Side-chain changes in a minibinder against a phage tail terminator protein

A binder at this site must cover nonpolar atoms while compensating any polar groups it takes away from water. The target, a phage tail terminator family protein from Paenibacillus, presents both kinds of chemistry across a helix, a short strand and neighboring loops. All structures and outcomes here are computed predictions, with no laboratory measurement behind them.

Target sequence: MSIAVNDVLDGVMDALASQYPGVTLVAGDAGEEHPRPLFAVRLVSVKHNREMGRRYRFSHEFNIQYAAAVPTYRGLHDVADQLYSTLQHITADGGLIRGSGMRHEIIDGILHFFIQFNFHVLSVVTPETKMQAAEREVRPK

Starting 74-residue binder: HEEEEVEERIRSLRIIIRIIKRILMILQRELRRLEREGDDSEEAKIIIKILRIIIPILQRIFQEAMRQLEELEQ

This is the structural model for those sequences.
């Protein structure tokens, strides 16, 4: 079994919810219909690149938007600094994934934080992978 | 005596905050799952409505508990 795209999204959402439990958290773009302060998590792209043999690199790019109740440049940069630390790792399907490619921009009073969560997998649907999982279940002591 | 009472309140608030954080994590994850799956059953619609009411209430309770804790730790 492989880590699904929604598992990665949930990992990001869980990290934000843990660090900012009092802040509204939605998937998608920041909109006027949501109360502020607000985090909106947008999955920008997913790539599956084959590297060698059955090894793939899955790449997940996110745009995390923060809309403050009272936006200030200093306040938005402070939140960005927190995000660089908070999103160093997320948990997806019980495993840690390291954040990379981090940067931020402030556009029209909204903080946009960009980050990637990338990892390698062996071929997702091989018979060998299923046999390996079955062998582990059969070999308890 | 007075220091002991403050410390006990701080410990109690930290426990309450931890519990609310855990509950919020669970409820927010469940809401995301239900909205993602698009289940049109009446049961799912009712649960989504309840979660959309309860989560903001718990968030406000969390914010107040954090405010009280910060006051005591100052």
């Amino acid at each position: 079994m492989s880590i699904a795209v929604n598992d990665v999204l949930d990992g990001v959402m869980d990290a934000l919810a843990s660090q900012y439990p009092g802040v509204t958290l939605v998937a998608g773009d920041a909109g006027e219909e949501h109360p502020r302060p607000l985090f909106a998590v947008r999955l920008v792209s997913v790539k599956h690149n084959r590297e060698m043999g059955r090894r793939y690199r899955f790449s997940h790019e996110f745009n995390i938007q923060y809309a403050a109740a009272v936006p200030t440049y200093r306040g938005l940069h402070d939140v960005a600094d927190q995000l660089y630390s908070t999103l160093q790792h997320i948990t997806a399907d019980g495993g840690l994934i390291r954040g990379s490619g981090m940067r931020h921009e402030i556009i029209d009073g909204i903080l946009h934080f960009f980050i990637q969560f990338n990892f390698h997998v062996l071929s997702v649907v091989t018979p060998e992978t299923k046999m390996q999982a079955a062998e582990r279940e059969v070999r308890p002591k | 005596h007075e220091e002991e009472e403050v410390e006990e309140r701080i410990r109690s608030l930290r426990i309450i905050i931890r519990i609310i954080k855990r509950i919020l994590m669970i409820l927010q994850r469940e809401l995301r799952r239900l909205e993602r799956e698009g289940d049109d059953s009446e049961e799912a619609k009712i649960i989504i409505k309840i979660l959309r009411i309860i989560i903001p209430i718990l968030q406000r309770i969390f914010q107040e508990a954090m405010r009280q804790l910060e006051e005591l730790e100052q």

The starting design has no reliably predicted placement on the target. Each step alters the best design so far and is compared with it.

1. The effect of tyrosine in place of Phe62, in the binder's second helix, is favorable for predicted binding. The binder now takes a defined position, with Tyr62 against the target's loop residue Pro21. Aromatic rings pair well with proline, but phenylalanine also has a ring, so the hydroxyl presumably matters in a way the contacts do not reveal. The swap is kept.

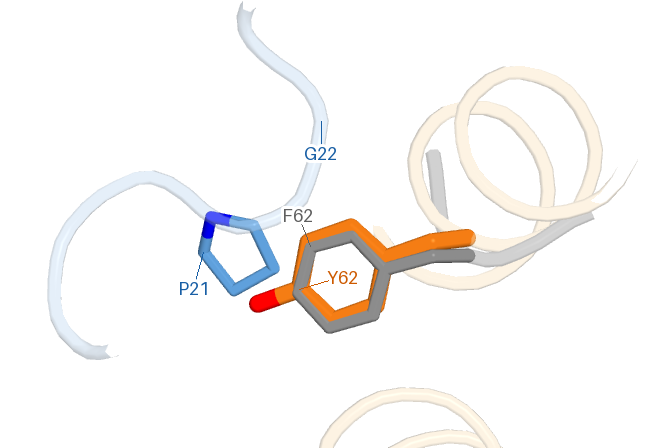
Tyrosine in place of Phe62 near the target's Pro21 and Gly22, with the old side chain gray, the new one orange and target residues blue. Here and below, any dashes link polar atoms that lie close in one sampled model; the discussion ignores those that don't recur across predictions.

2. Isoleucine in place of Gln59, also in the second helix, makes the design a stronger predicted binder. Glutamine rested on the target's Gly22 and hydrogen-bonded to the backbone of Pro21 and Val23. Isoleucine keeps only the Gly22 contact, and binder Tyr62 now reaches that glycine too. A close nonpolar fit over the loop appears to outweigh the lost bonds. The swap is kept.

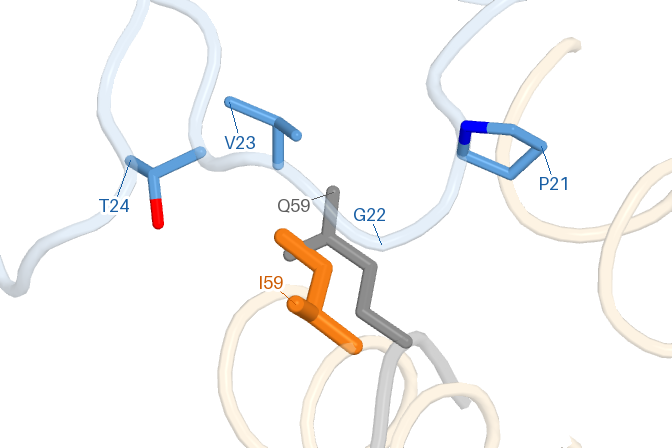
Isoleucine in place of Gln59, with target residues Pro21 through Thr24.

3. Engineered into the best design so far, glutamine in place of Glu7 preserves predicted binding. Neither residue makes a lasting target contact from this position early in the first helix, which probably explains why the charge matters little. Glu7 stays.

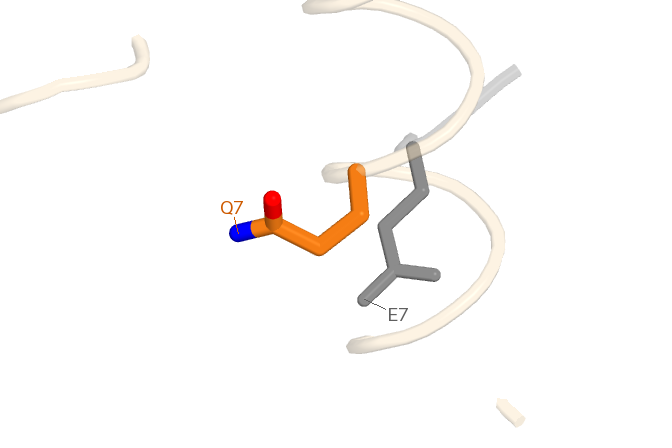
Glutamine in place of Glu7, with no target residue near enough to draw.

4. Together, tyrosine in place of Arg36 and alanine in place of Tyr62 greatly weaken predicted binding. Arg36, in the first helix, lay against the target's Asn6 and formed a salt bridge with Asp10, while Tyr62 covered Pro21 and Gly22. The variant has no reliable placement. Losing the charge pair, the ring or both could be responsible, and neither swap is kept.

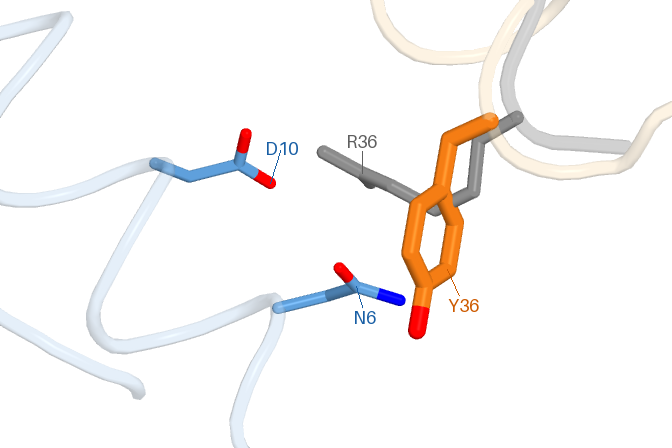
Tyrosine in place of Arg36 near the target's Asn6 and Asp10, with the variant overlaid on the earlier design's pose.

5. The joint effect of leucine in place of Met25 and tyrosine in place of Gln28, both in the first helix, is favorable for predicted binding. Leucine meets the same target residues as methionine: Asp14, Ala17 and Ser18. Where glutamine only grazed the target's Ala17 and Leu25, tyrosine sits against both and hydrogen-bonds to that leucine's backbone. Binder Arg29 and Arg32 also gain contact with the target's Asp14 and Asp10, respectively. This step cannot divide the credit, and both swaps are kept.

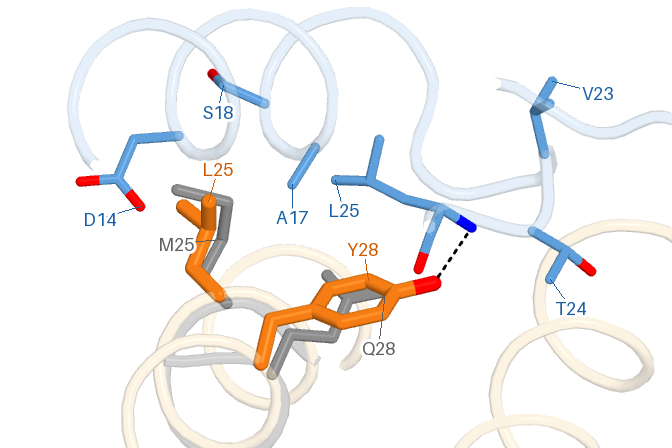
Leucine in place of Met25 and tyrosine in place of Gln28, with target residues including Asp14, Ala17, Ser18 and Leu25.

6. Isoleucine in place of Lys21, in the first helix, leaves a much weaker predicted binder. Lysine lay along the target's Pro21 and hydrogen-bonded to the backbone of Ser18, and without it no dependable pose emerges. The position seems to suit a long, flexible chain with a polar tip, which isoleucine lacks. Lys21 stays.

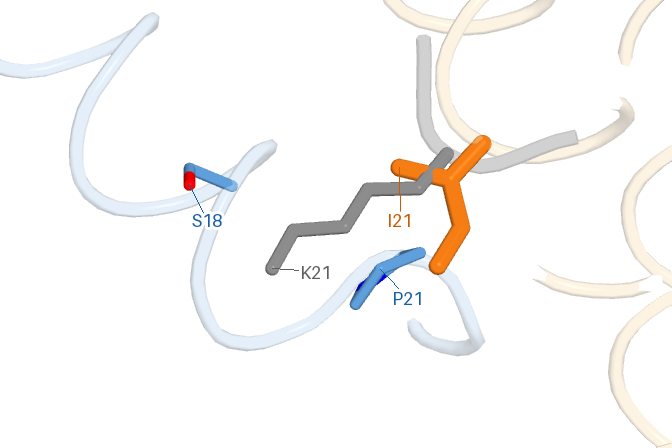
Isoleucine in place of Lys21 near the target's Ser18 and Pro21, overlaid on the earlier pose.

7. Introduced into the best design so far, phenylalanine in place of Tyr28 sharply loosens predicted binding. The swap removes only the hydroxyl that bonded to the backbone of the target's Leu25, yet the binder's placement becomes uncertain. This suggests that the bond helps hold the first helix against the target's strand. Tyr28 stays.

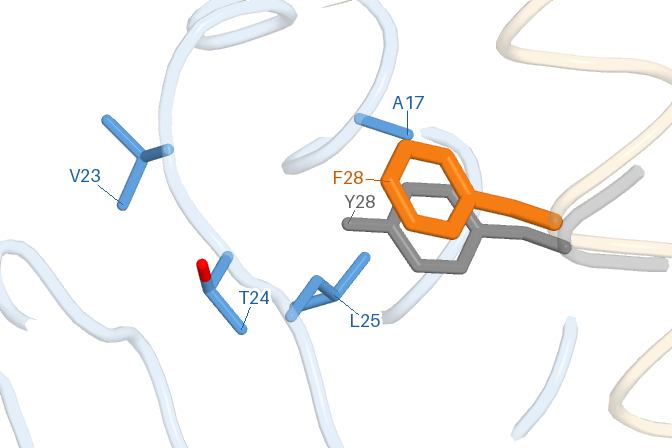
Phenylalanine in place of Tyr28, with the target's Ala17, Val23, Thr24 and Leu25.

8. Methionine in place of Ile59 greatly weakens predicted binding. Isoleucine by now rests on the target's Thr24 as well as Gly22, whereas the variant finds no settled position. Both side chains are nonpolar, so the compact, branched shape of isoleucine is probably what counts. The swap is dropped.

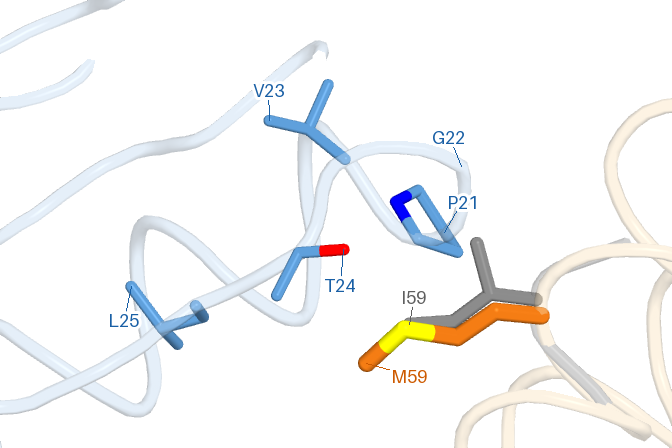
Methionine in place of Ile59 beside target residues Pro21 through Leu25, overlaid on the earlier pose.

9. The effect of phenylalanine in place of Ile59 is strongly detrimental to predicted binding. Again no reliable complex emerges. The ring may be too bulky for the space over the target's Gly22 and Thr24. Glutamine supported a pose here while methionine and phenylalanine do not, so nonpolar character alone is evidently insufficient. Ile59 stays.

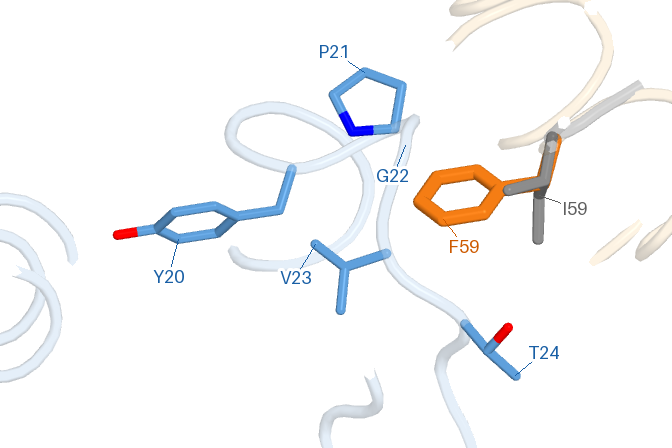
Phenylalanine in place of Ile59 beside target residues Tyr20 through Thr24, overlaid on the earlier pose.

10. Phenylalanine in place of Leu24, in the first helix, leaves a far weaker predicted binder. Leucine touched the target's Pro21, and the variant cannot be placed with confidence. Binder Lys21 and Tyr62 also contact that proline, so a larger residue may crowd them or disturb the binder's own packing. Leu24 stays.

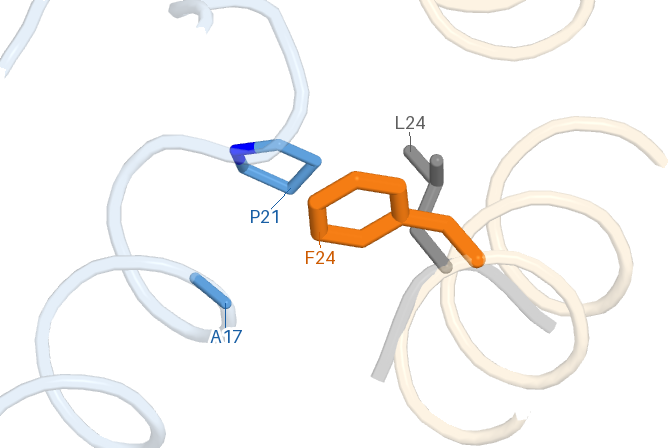
Phenylalanine in place of Leu24 near the target's Ala17 and Pro21, overlaid on the earlier pose.

11. Built into the best design so far, glutamine in place of Pro56 tightens predicted binding. Proline made no persistent target contact from the second helix. Glutamine hydrogen-bonds to the target's Thr24 and lies against Pro35, although binder Arg29 loses its packing against the target's Asp14. The new contacts plausibly explain the gain, and removing a proline may also steady the helix. The swap is kept.

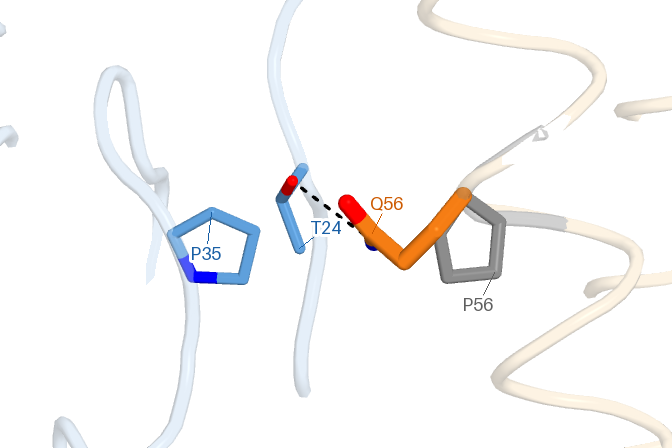
Glutamine in place of Pro56, with the target's Thr24 and Pro35.

12. Proline in place of Glu4 leaves predicted binding essentially unchanged. Neither residue engages the target. Proline often disrupts helices, but is probably tolerated this close to the start of the first one. Glu4 stays.

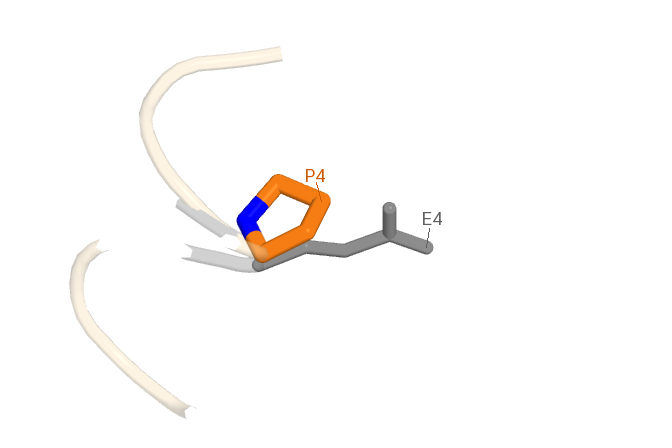
Proline in place of Glu4, with no target residue near enough to draw.

13. The effect of asparagine in place of the binder's Leu25 is detrimental to predicted binding. Leucine at this stage leans on the target's Asp14, and asparagine exchanges that contact for a hydrogen bond to Ser18. An exposed bond competes with water and may not repay the lost packing. The binder keeps Leu25.

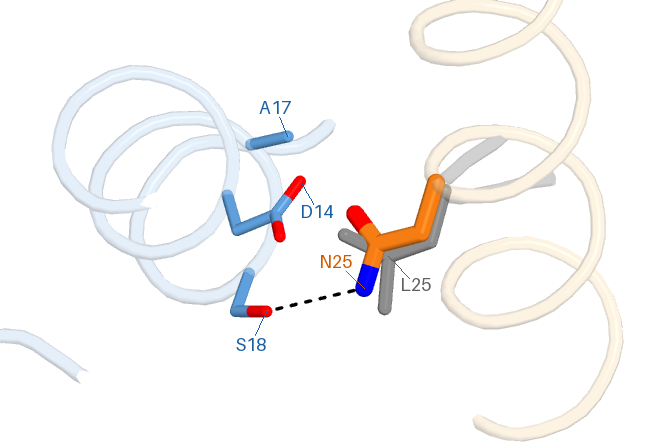
Asparagine in place of binder Leu25, with the target's Asp14, Ala17 and Ser18.

14. Lysine in place of Arg52, in the second helix, leaves an about equally good predicted binder. Arginine rested against the target's loop residue His34, while lysine holds no steady contact. That interaction therefore appears to contribute little. Arg52 stays.

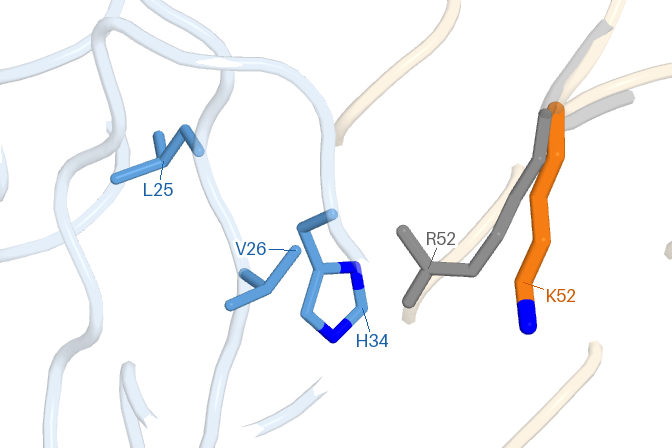
Lysine in place of Arg52, with the target's Leu25, Val26 and His34.

15. Tried again in the best design so far, which now carries Gln56, phenylalanine in place of Tyr28 sharply loosens predicted binding. This time a pose is obtained. The ring still touches the target's Leu25 but loses both the backbone hydrogen bond and the Ala17 contact. Binder Lys21 gains packing and a backbone hydrogen bond at the target's Ser18, without making up the loss. The hydroxyl again appears important, and Tyr28 stays.

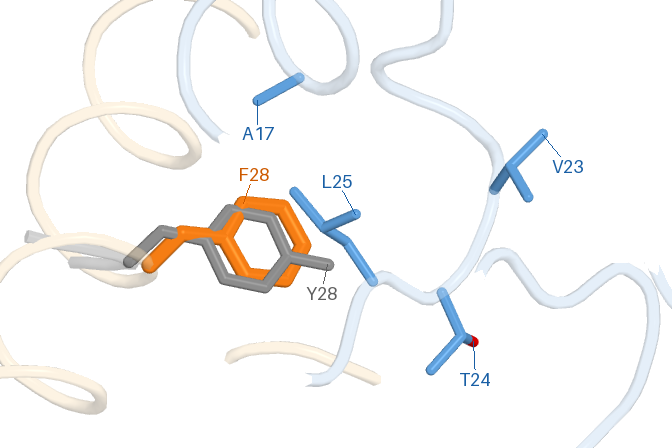
Phenylalanine in place of Tyr28, shown with the target's Ala17 and Val23 through Leu25.

16. Glutamine in place of Tyr28 weakens predicted binding. This reversal isolates part of step 5 and supports a contribution from tyrosine. Glutamine only brushes the target's Leu25 and makes no backbone bond. Binder Arg32 and Ile59 lose packing on the target's Asp10 and Thr24, respectively, while Arg29 regains it on Asp14. Tyrosine seems to supply both reach and a well-placed donor, though the contacts do not explain why glutamine costs less than phenylalanine. Tyr28 stays.

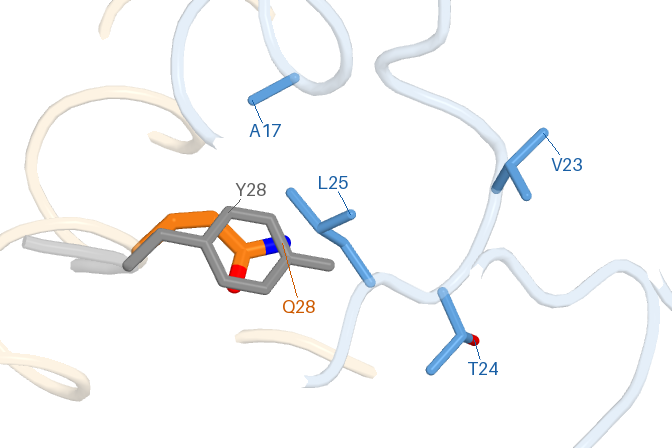
Glutamine in place of Tyr28, with the target's Ala17, Val23, Thr24 and Leu25.

17. The effect of arginine in place of Gln63, in the second helix, is neutral for predicted binding. Both hydrogen-bond to the backbone of the target's Gly22, and arginine adds some packing there. Either donor appears adequate. Gln63 stays.

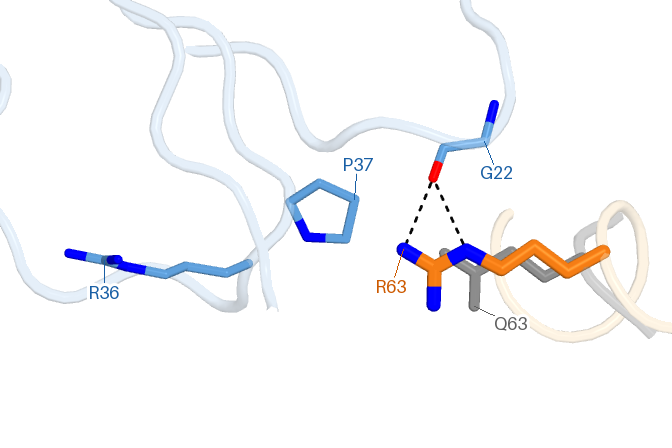
Arginine in place of Gln63, with the target's Gly22, Arg36 and Pro37.

18. Tryptophan in place of Arg32, in the first helix, leaves a weaker predicted binder. Arginine lay against the target's Asp10 and Met13 and formed salt bridges with Asp10 and Asp14. Tryptophan touches the target's Met13 and Leu25 but carries no charge. Binder Arg29 picks up packing and a salt bridge with Asp10, which apparently falls short of compensating. Arg32 stays.

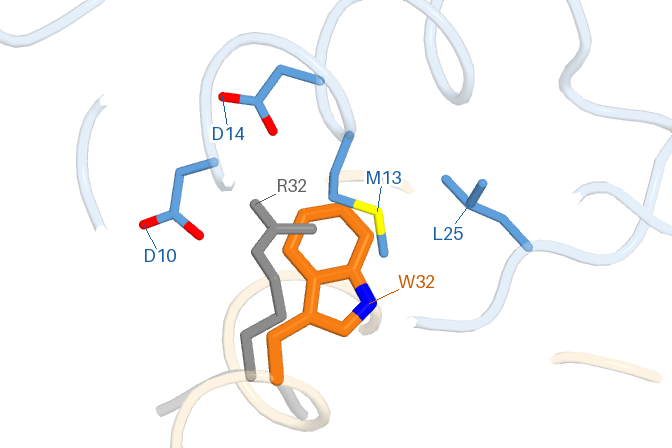
Tryptophan in place of Arg32, with the target's Asp10, Met13, Asp14 and Leu25.

The best design overall comes from step 11 and carries the swaps to Leu25, Tyr28, Gln56, Ile59 and Tyr62. Its predicted binding is far better than that of the starting design, and its interface is modelled with confidence.

Final binder sequence: HEEEEVEERIRSLRIIIRIIKRILLILYRELRRLEREGDDSEEAKIIIKILRIIIQILIRIYQEAMRQLEELEQ

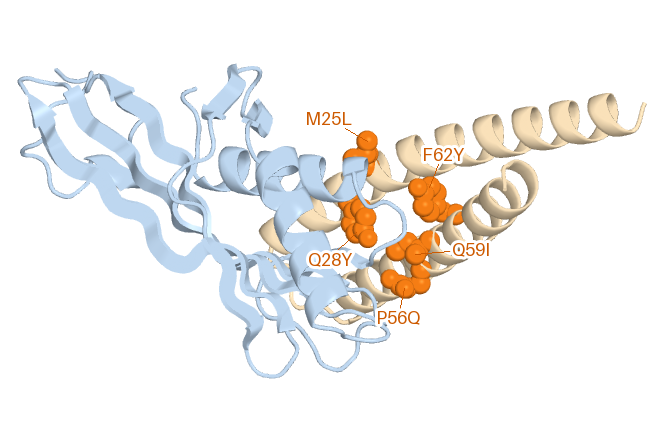
The final complex, with the target pale blue, the binder pale orange and side chains that differ from the start as orange spheres.

Along the target's helix, the predictions favor positive charge facing the aspartates. Binder Arg32 pairs with Asp10 and Asp14, Arg29 with Asp14, and Arg36 with Asp10, although only Arg32 was changed on its own. Nearby, binder position 25 does better with leucine than with asparagine. Position 28 favors tyrosine, whose ring covers the target's Ala17 and Leu25 while its hydroxyl reaches the strand backbone.

Around the target's Pro21 and Gly22, the predictions favor a close fit from binder Lys21, Leu24, Ile59 and Tyr62, with a hydrogen-bond donor, glutamine or arginine, at position 63. Glutamine at binder position 56 extends the interface to the target's Thr24 and Pro35. Binder positions 4, 7 and 52 tolerate the swaps tried.

The predictions argue against phenylalanine at binder positions 24, 28, 59 and 62, methionine at 59, glutamine at 28, isoleucine at 21 and tryptophan at 32. They favor side chains whose shape and polar groups match the local surface over added nonpolar bulk.